A phenylalanine, displayed on a helix among leucines, glutamines and glutamates, marked the site addressed in this run. The target was a MerR-family DNA-binding transcriptional regulator from Bacillota, possibly just one domain of it, and the binder was a 75-residue minibinder that met it with two helices.

Target sequence: MEIRKTKEEIFIVLYKVKEIADMAGVSVRTLHHYDKIGLLKPNEVNESGYRFYTLESLEKLQQILFFKELDFNLHEIKEMIEKSDFDRKEALKDQKKLLEKN

Starting binder sequence: MTEEEKRRQREKIRRAFDRQVEKIRANYAALIAFARRTLGGEAADREVAELLAIRFQVIEKLRRTLLPLLEEVDQ

Predicted structure:
Amino acid sequence: MEIRKTKEEIFIVLYKVKEIADMAGVSVRTLHHYDKIGLLKPNEVNESGYRFYTLESLEKLQQILFFKELDFNLHEIKEMIEKSDFDRKEALKDQKKLLEKN
Amino acid sequence: MTEEEKRRQREKIRRAFDRQVEKIRANYAALIAFARRTLGGEAADREVAELLAIRFQVIEKLRRTLLPLLEEVDQ
Repeated sequence: MEIRKTKEEIFIVLYKVKEIADMAGVSVRTLHHYDKIGLLKPNEVNESGYRFYTLESLEKLQQILFFKELDFNLHEIKEMIEKSDFDRKEALKDQKKLLEKN
Repeated sequence: MTEEEKRRQREKIRRAFDRQVEKIRANYAALIAFARRTLGGEAADREVAELLAIRFQVIEKLRRTLLPLLEEVDQ
């Protein structure tokens, strides 16, 4: 787990691909595949090509794995995730609010 | 689907939900522990309170997907 202080003095927690994979119980290869097909994109990729994810990314991944455990295919999972993205603006506001309250 | 198959499917859905909730709780416990190690006093307390609020919202978001899934089994 990595915490960064932004120029605006906001702390953002970033995870490397291996850290997210371990927390969710999946392989790094799975996360590369999800990136390739647009199901779960990293928040940023640094100049050396390393992928970084946020807490929101982990939460989205856990939703994906929930549906995958129930044998939904990728099309169905993508639709279900996009439907729940209605609350994405609120999740980003909650993350920003959390960081600003320091 | 037979009634027995419907029961198995509902139980599968509920077990999957429970497992994801436990993973979410474990991940947030780690975040809380990290916040307490790296932040002092009131800053740590505020961060922990916010992490718990977010955890609640994440679990509730996941729970809202549960009812439609269970209803689809009954059809």

Every structure and binding effect described here was predicted by computation, and none was measured.

That phenylalanine was the target's Phe66. In the starting model, the binder's Ala16 and Gln20 reached it from helix 1, and Leu62 and Leu69 from helix 2. Nearby, the binder's Lys12 and Arg19 formed salt bridges with the target's Asp71 and Glu69. Each step edited the template, meaning the best design up to that point, and was judged against it. Edits always refer to binder residues.

When Glu47→Arg, Gln57→Glu and Leu69→Ile were introduced, the predicted complex was about as tight as before. All three lay on helix 2. Arg47 only grazed the target's Val13 and Leu55, and position 57 made no lasting contact with either side chain. The binder's Leu69 had rested on the target's Phe66 and Phe72; isoleucine kept Phe72 and met Phe67 and Leu70, while the binder's Leu66 moved onto Phe66. One set of hydrophobic contacts seemed to have been traded for a comparable one, and the template was unchanged.

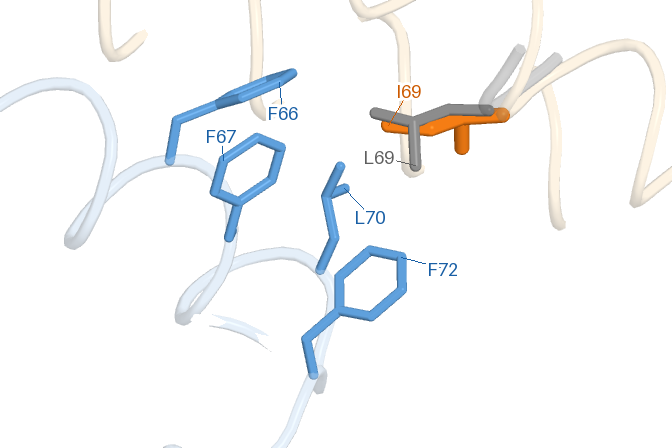
Leu69→Ile beside the target's Phe66, Phe67, Leu70 and Phe72, with the old side chain gray, the new one orange and target residues blue. Dashes in these pictures mark polar contacts in a single prediction; the text goes by what most predictions agree on, which may be fewer bonds.

For Ala16→Tyr, the predicted change in binding was a large decrease. The alanine, on helix 1, had nestled against the target's Phe66, Glu69 and Leu70. With tyrosine, the binder could not be placed on the target with confidence. The likely reason was space: a methyl group lets a helix lie close to its partner, whereas a phenol ring would hold the two apart. The edit was dropped.

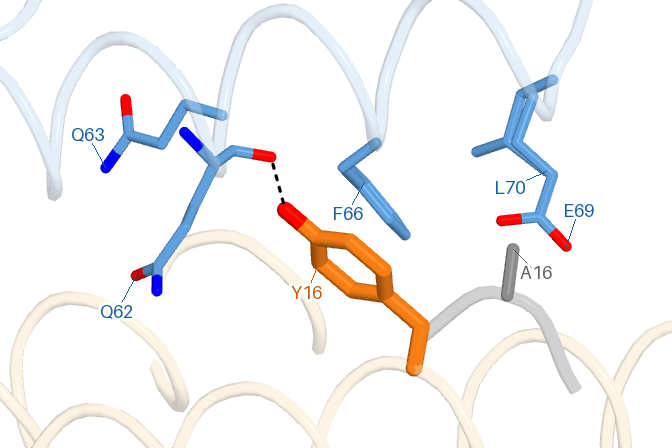
Ala16→Tyr with the target's Gln62, Gln63, Phe66, Glu69 and Leu70.

After Asn27→Gln, Ile54→Arg and Gln57→His, the binder was predicted to hold the target more tightly than the template did. On helix 1, Asn27 had simply leaned on the target's Met23. Glutamine, one carbon longer, kept that contact and hydrogen-bonded to both the Met23 backbone and Gln62. On helix 2, Ile54 had hardly reached the target's Glu59, while arginine formed a salt bridge with it and lay against Leu55. His57 stayed clear of the target. The new polar contacts plausibly explained the gain, though no single edit could be credited. All three entered the template.

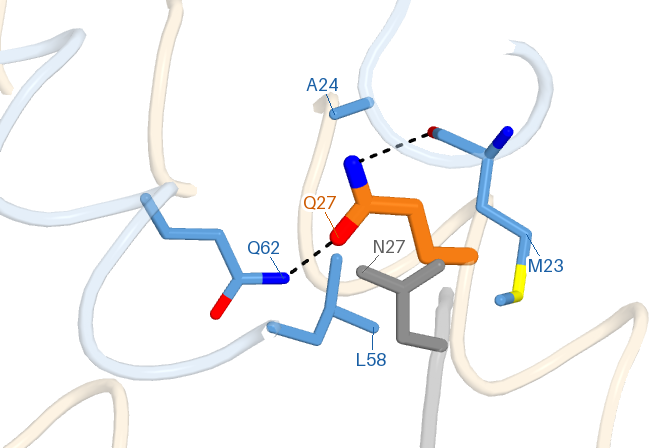
Asn27→Gln with the target's Met23, Ala24, Leu58 and Gln62.

Arg19→Gln with Leu62→Phe appeared detrimental to predicted binding. Neutral glutamine lost the salt bridge to the target's Glu69 and found no other partner. The binder's Leu62 had lain on the target's Phe66; the larger ring touched Gln63 as well, but the binder shifted, and its Ala16, Phe17 and Gln20 lost contacts with Glu69, Phe66 and the Gln62 backbone, respectively. The missing charge, the added bulk or both could have been responsible, and neither edit was kept.

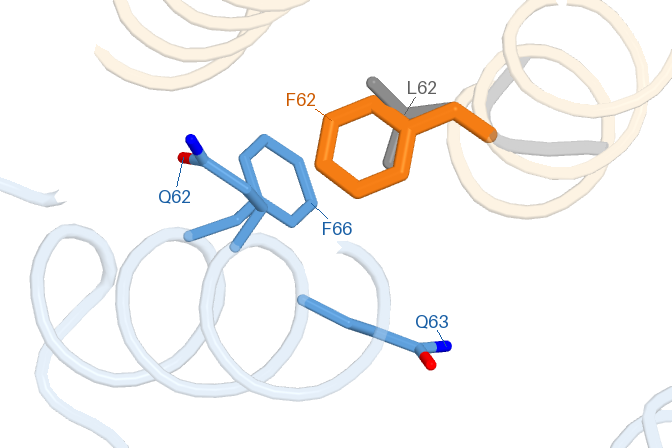
Leu62→Phe with the target's Gln62, Gln63 and Phe66, the old binder laid onto the new pose.

Leu66→Met seemed to help binding in the model. In the template, this helix 2 leucine had no stable contact, whereas methionine settled on the target's Phe66. Its unbranched, flexible chain probably reached the ring more easily, and sulfur sits well against aromatic faces. Elsewhere, the binder's Thr65 gained a hydrogen bond to Gln63, and Lys12 and Leu31 gained contacts with Leu70 and Leu55, although Phe17 eased off Phe66 and Leu69 off Phe72. Met66 was carried forward.

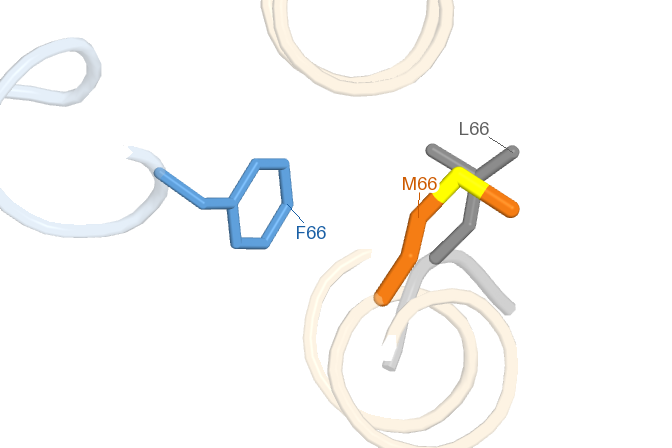
Leu66→Met next to the target's Phe66.

With Phe17→Trp, Arg54→Lys and Thr65→Val on the binder, predicted binding went down against the template. Tryptophan, like the phenylalanine before it, only brushed the target's Phe66. Lys54 stayed on the target's Leu55 but paired with Glu56 instead of Glu59. Valine preserved threonine's packing on Phe66 and Phe67 but had no hydroxyl to bond to Gln63. This step could not separate the three effects, and all were discarded.

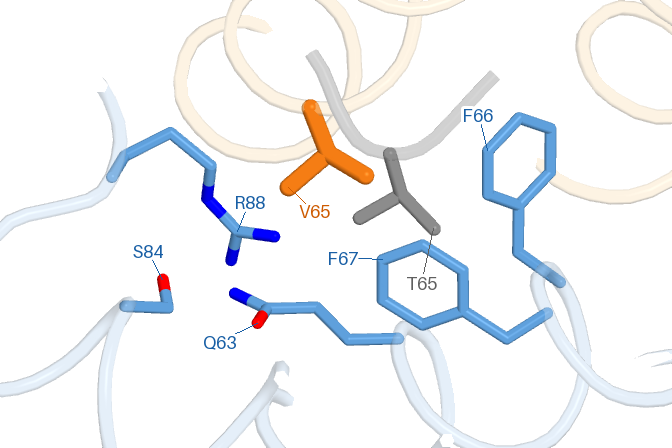
Thr65→Val with the target's Gln63, Phe66, Phe67, Ser84 and Arg88.

When Phe17→Leu was introduced alone, the modelled complex was weaker. Both side chains were at the fringe of the target's Phe66, so direct contact explained little. However, the binder's Met66 came away from that ring, while its Leu69 regained Phe72. Phe17 may have supported the packing between the binder's helices, a job for which leucine could be too small and tryptophan too large. The phenylalanine stayed.

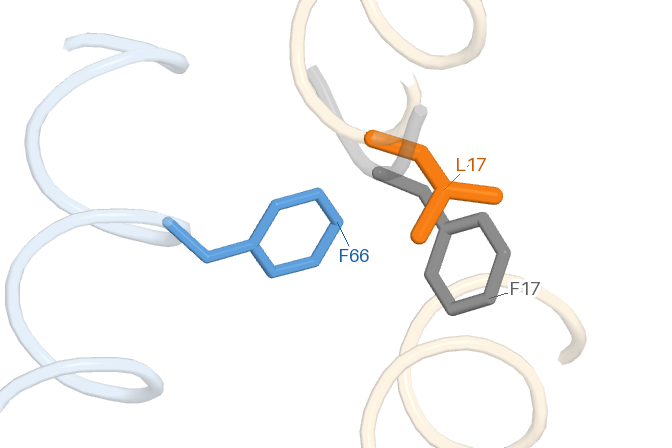
Phe17→Leu next to the target's Phe66.

For Ile24→Phe, Arg54→Leu and Leu62→Phe together, the computed change in binding was a steep fall. The ring at position 24 added the target's Glu59 to the existing Gln62 contact, and the ring at 62 touched Gln63 and Phe66, just as leucine did in the template. Leu54 lost both the Glu59 salt bridge and the packing on Leu55. The binder shifted, pulling its Ala16 off Glu69 and Leu70 and breaking Gln27's bond to the Met23 backbone. Both designs with Leu62→Phe had moved, which suggested crowding without isolating the cause. None of these edits was kept.

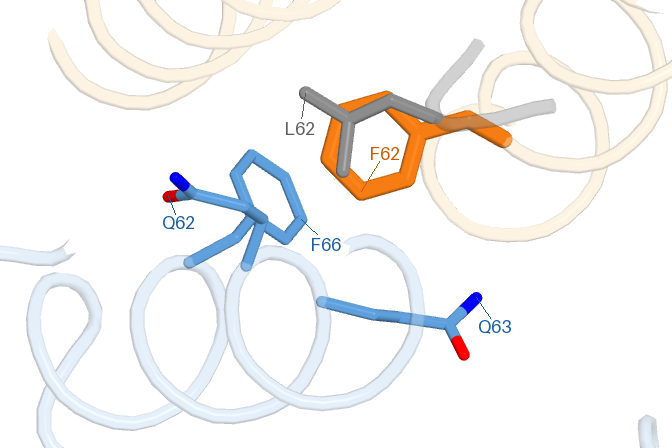
Leu62→Phe with the target's Gln62, Gln63 and Phe66.

After Thr65→Ile, the binder was expected to hold on about as tightly as the template. Isoleucine gave up the hydrogen bond to the target's Gln63 but packed against that residue, along with Phe66 and Phe67. The bond was apparently dispensable, or extra hydrophobic contact made up for it. The template kept threonine.

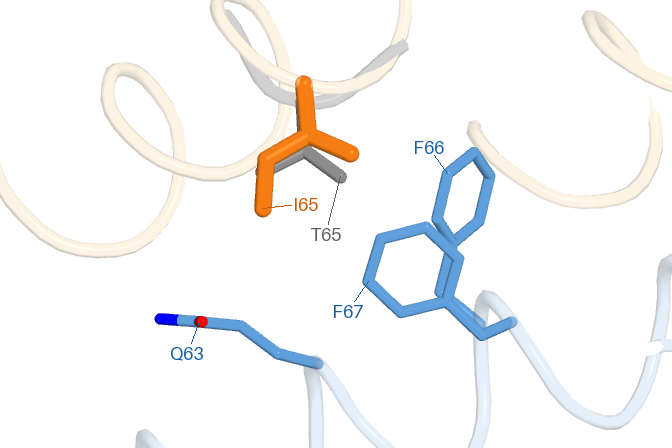
Thr65→Ile with the target's Gln63, Phe66 and Phe67, the old binder laid onto the new pose.

Met66→Ile with Leu69→Trp appeared highly detrimental to binding in the prediction. The binder's Ile66 still touched the target's Phe66, but tryptophan left leucine's place on Phe66 and Phe67 for Leu70 and Phe72. On helix 1, Lys12 and Ile13 lost the target's Leu70, and Ala16 lost Phe66. The bulky indole may have displaced that helix, though the branched isoleucine could also have contributed. Both were dropped.

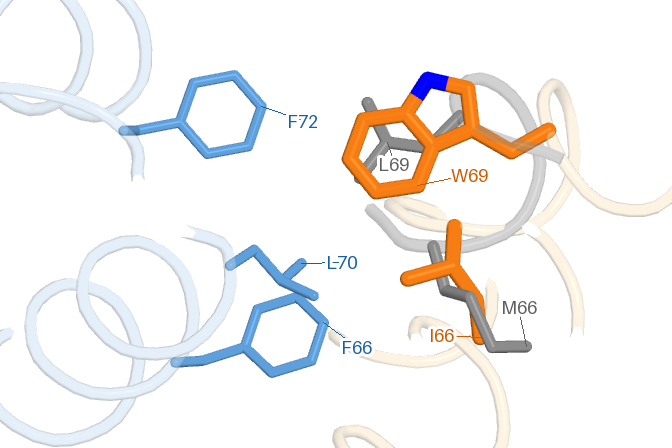
Leu69→Trp and Met66→Ile with the target's Phe66, Leu70 and Phe72, the old binder laid onto the new pose.

Lys12→Glu with Ile24→Gln seemed to hurt predicted binding badly. Glu12 still lay on the target's Leu70, but it put a negative charge beside Asp71, where lysine had made a salt bridge. Gln24 kept isoleucine's contact with the target's Gln62 and added a hydrogen bond to it. The binder nevertheless shifted, losing the bond from Gln27 to the Met23 backbone and the contact of Leu31 with Leu55. Charge repulsion was a likely contributor, as was the loss of a hydrophobic side chain at 24. The template stood.

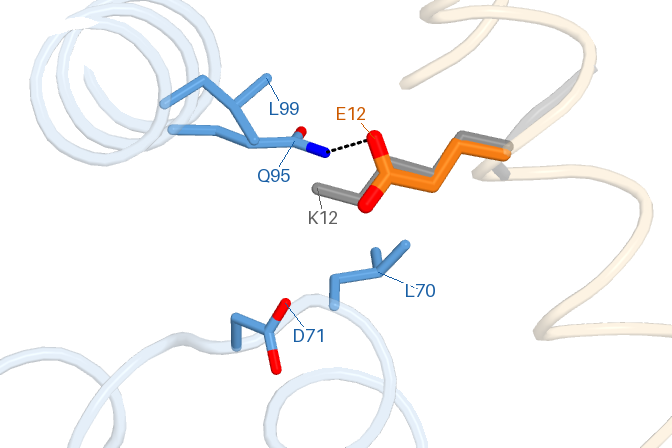
Lys12→Glu with the target's Leu70, Asp71, Gln95 and Leu99, the old binder laid onto the new pose.

With Gln27→Glu and Leu51→Lys on the binder, computed binding was down. Glutamate retained the packing on the target's Met23 and Leu58 and the hydrogen bond to Gln62, but lost the bond to the Met23 backbone. That fitted the chemistry, since an amide can donate a hydrogen to a backbone carbonyl and a carboxylate cannot. Lys51, on helix 2, made fuller contact with the target's Leu55 than leucine had, and its share in the result was unknown. Neither edit was retained.

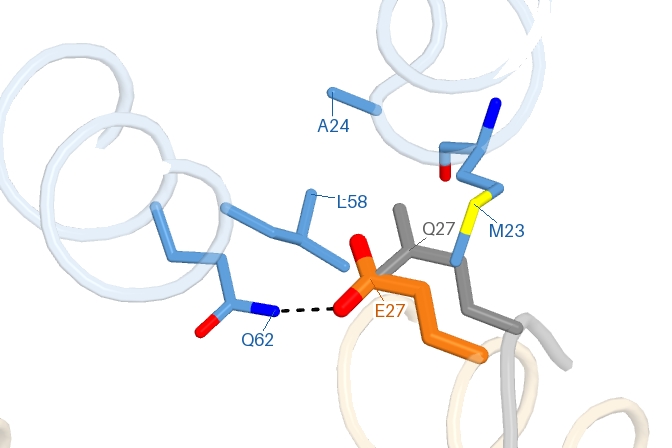
Gln27→Glu with the target's Met23, Ala24, Leu58 and Gln62.

When Ile13→Pro was introduced, the predicted complex was far weaker. Proline touched the target's Leu70 just as isoleucine had, so the contacts did not account for the loss. Proline lacks a backbone NH and tends to kink helices, and it probably disturbed helix 1 close to Lys12 and Ala16. Isoleucine remained.

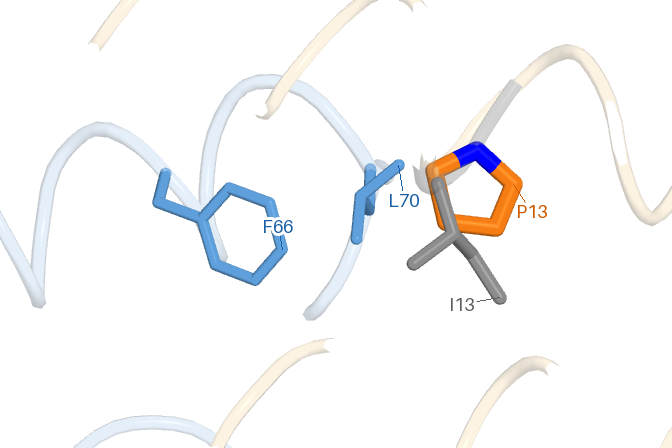
Ile13→Pro with the target's Phe66 and Leu70.

The predicted change in binding for Ile13→Gly with Gln27→Ser was a large decrease. No reliable placement of the binder emerged. Glycine removed the side chain that had covered the target's Leu70 and is a poor helix former, while serine was presumably too short for glutamine's bonds to Met23 and Gln62. Two separate footholds of helix 1 had probably been weakened at once, and the edits were discarded.

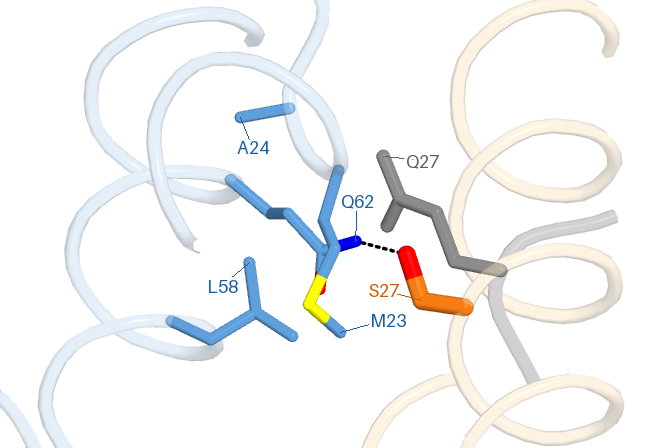
Gln27→Ser with the target's Met23, Ala24, Leu58 and Gln62.

After Arg19→Lys and Val58→Ser, the modelled binder gripped the target more tightly than the template did. Lysine kept the salt bridge to the target's Glu69 and also packed against that residue. On helix 2, Val58 had pressed on the target's Glu59; serine only skimmed Glu59 and Gln62, and the binder's Lys61 came to rest on Glu59. A small polar group may have suited this polar patch better, but the two effects were not separated. Both edits joined the template.

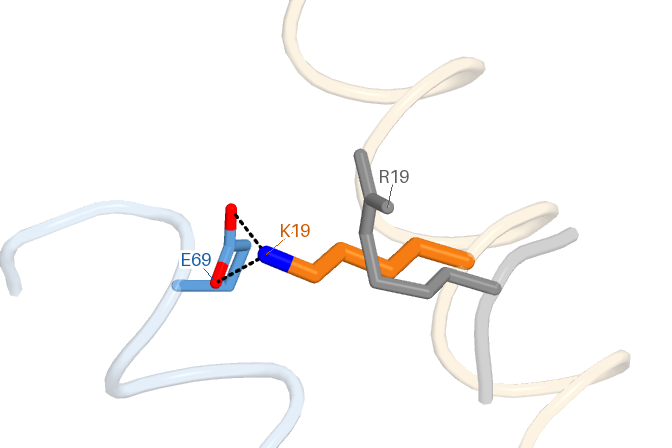
Arg19→Lys next to the target's Glu69.

Gln9→Arg appeared inconsequential for predicted binding. The glutamine, early in helix 1, had made no persistent contact. Arginine reached the backbone of the target's Leu70 with a hydrogen bond, but the binder's Lys12 stopped packing on that leucine. The changes may have cancelled, and an exposed hydrogen bond often adds little because water competes for it. The edit was not adopted.

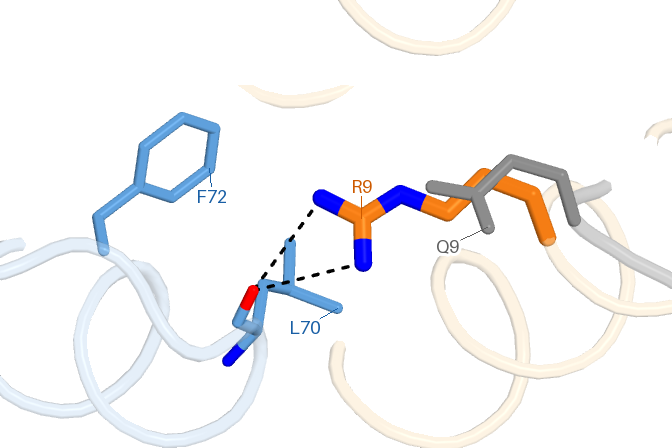
Gln9→Arg with the target's Leu70 and Phe72.

Thr65→Ile, repeated on the newer template, seemed binding-neutral in the model. Packing again replaced the hydrogen bond to the target's Gln63, and the contacts with Phe66 and Phe67 persisted, while the binder's Lys61 slipped off Glu59. The position evidently accepted either of these β-branched residues, and threonine was left in place.

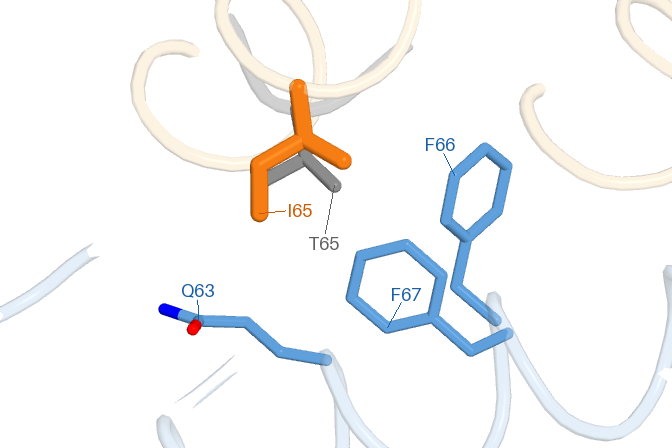
Thr65→Ile with the target's Gln63, Phe66 and Phe67.

With Lys61→Arg and Leu69→Ala on the binder, predicted binding dropped sharply. Arginine turned lysine's packing on the target's Glu59 into a salt bridge, but alanine no longer reached Phe66. The binder's Leu62 and Thr65 also lost their hold on the target's Gln63. Removing a hydrophobic support from helix 2 seemed the likelier cause, although the arginine was not tested alone. Both edits were rejected.

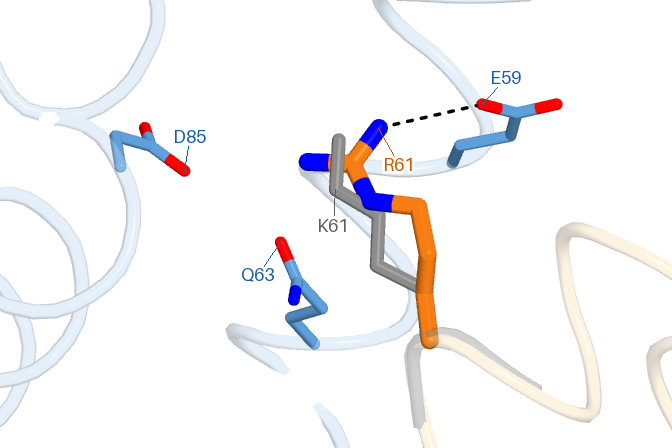
Lys61→Arg with the target's Glu59, Gln63 and Asp85, the old binder laid onto the new pose.

The best design overall was the template carrying Arg19→Lys, Asn27→Gln, Ile54→Arg, Gln57→His, Val58→Ser and Leu66→Met. It was predicted to bind far better than the start, with a confidently modelled interface.

Final binder sequence: MTEEEKRRQREKIRRAFDKQVEKIRAQYAALIAFARRTLGGEAADREVAELLARRFHSIEKLRRTMLPLLEEVDQ

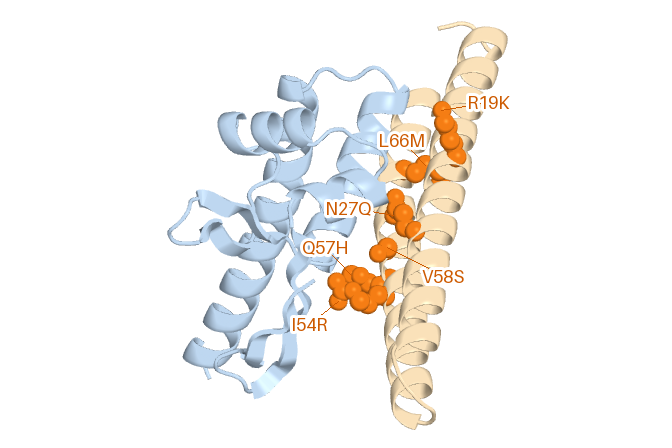
The final complex, with the target pale blue, the binder pale orange and side chains that differ from the start as orange spheres.

In sum, the predictions favored a close, mostly hydrophobic enclosure of the target's Phe66: a small alanine at binder position 16, leucine at 62, flexible methionine at 66, and a mid-sized aliphatic residue at 69. Position 65 took threonine or isoleucine, and Phe17 was worth keeping despite its marginal contact. Ile13 covered the target's Leu70, Ile24 met Gln62, and Leu31 and Phe34 extended the interface to Tyr15, Met23 and Met1.

Around that core, the predictions favored positive side chains facing the target's acids, with Lys12 at Asp71, Lys19 at Glu69 and Lys61 by Glu59. The better designs also had Arg54, which ended up on Leu55 without its earlier salt bridge, a small polar residue at 58, and glutamine at 27, able to bond to both the Met23 backbone and Gln62. The clearest things to avoid were a bulky ring at 16, proline at 13 and leucine at 17. Edits tested only in combination also argued against glycine at 13, aromatics at 24, 62 or 69, alanine at 69, and acids at 12 or 27.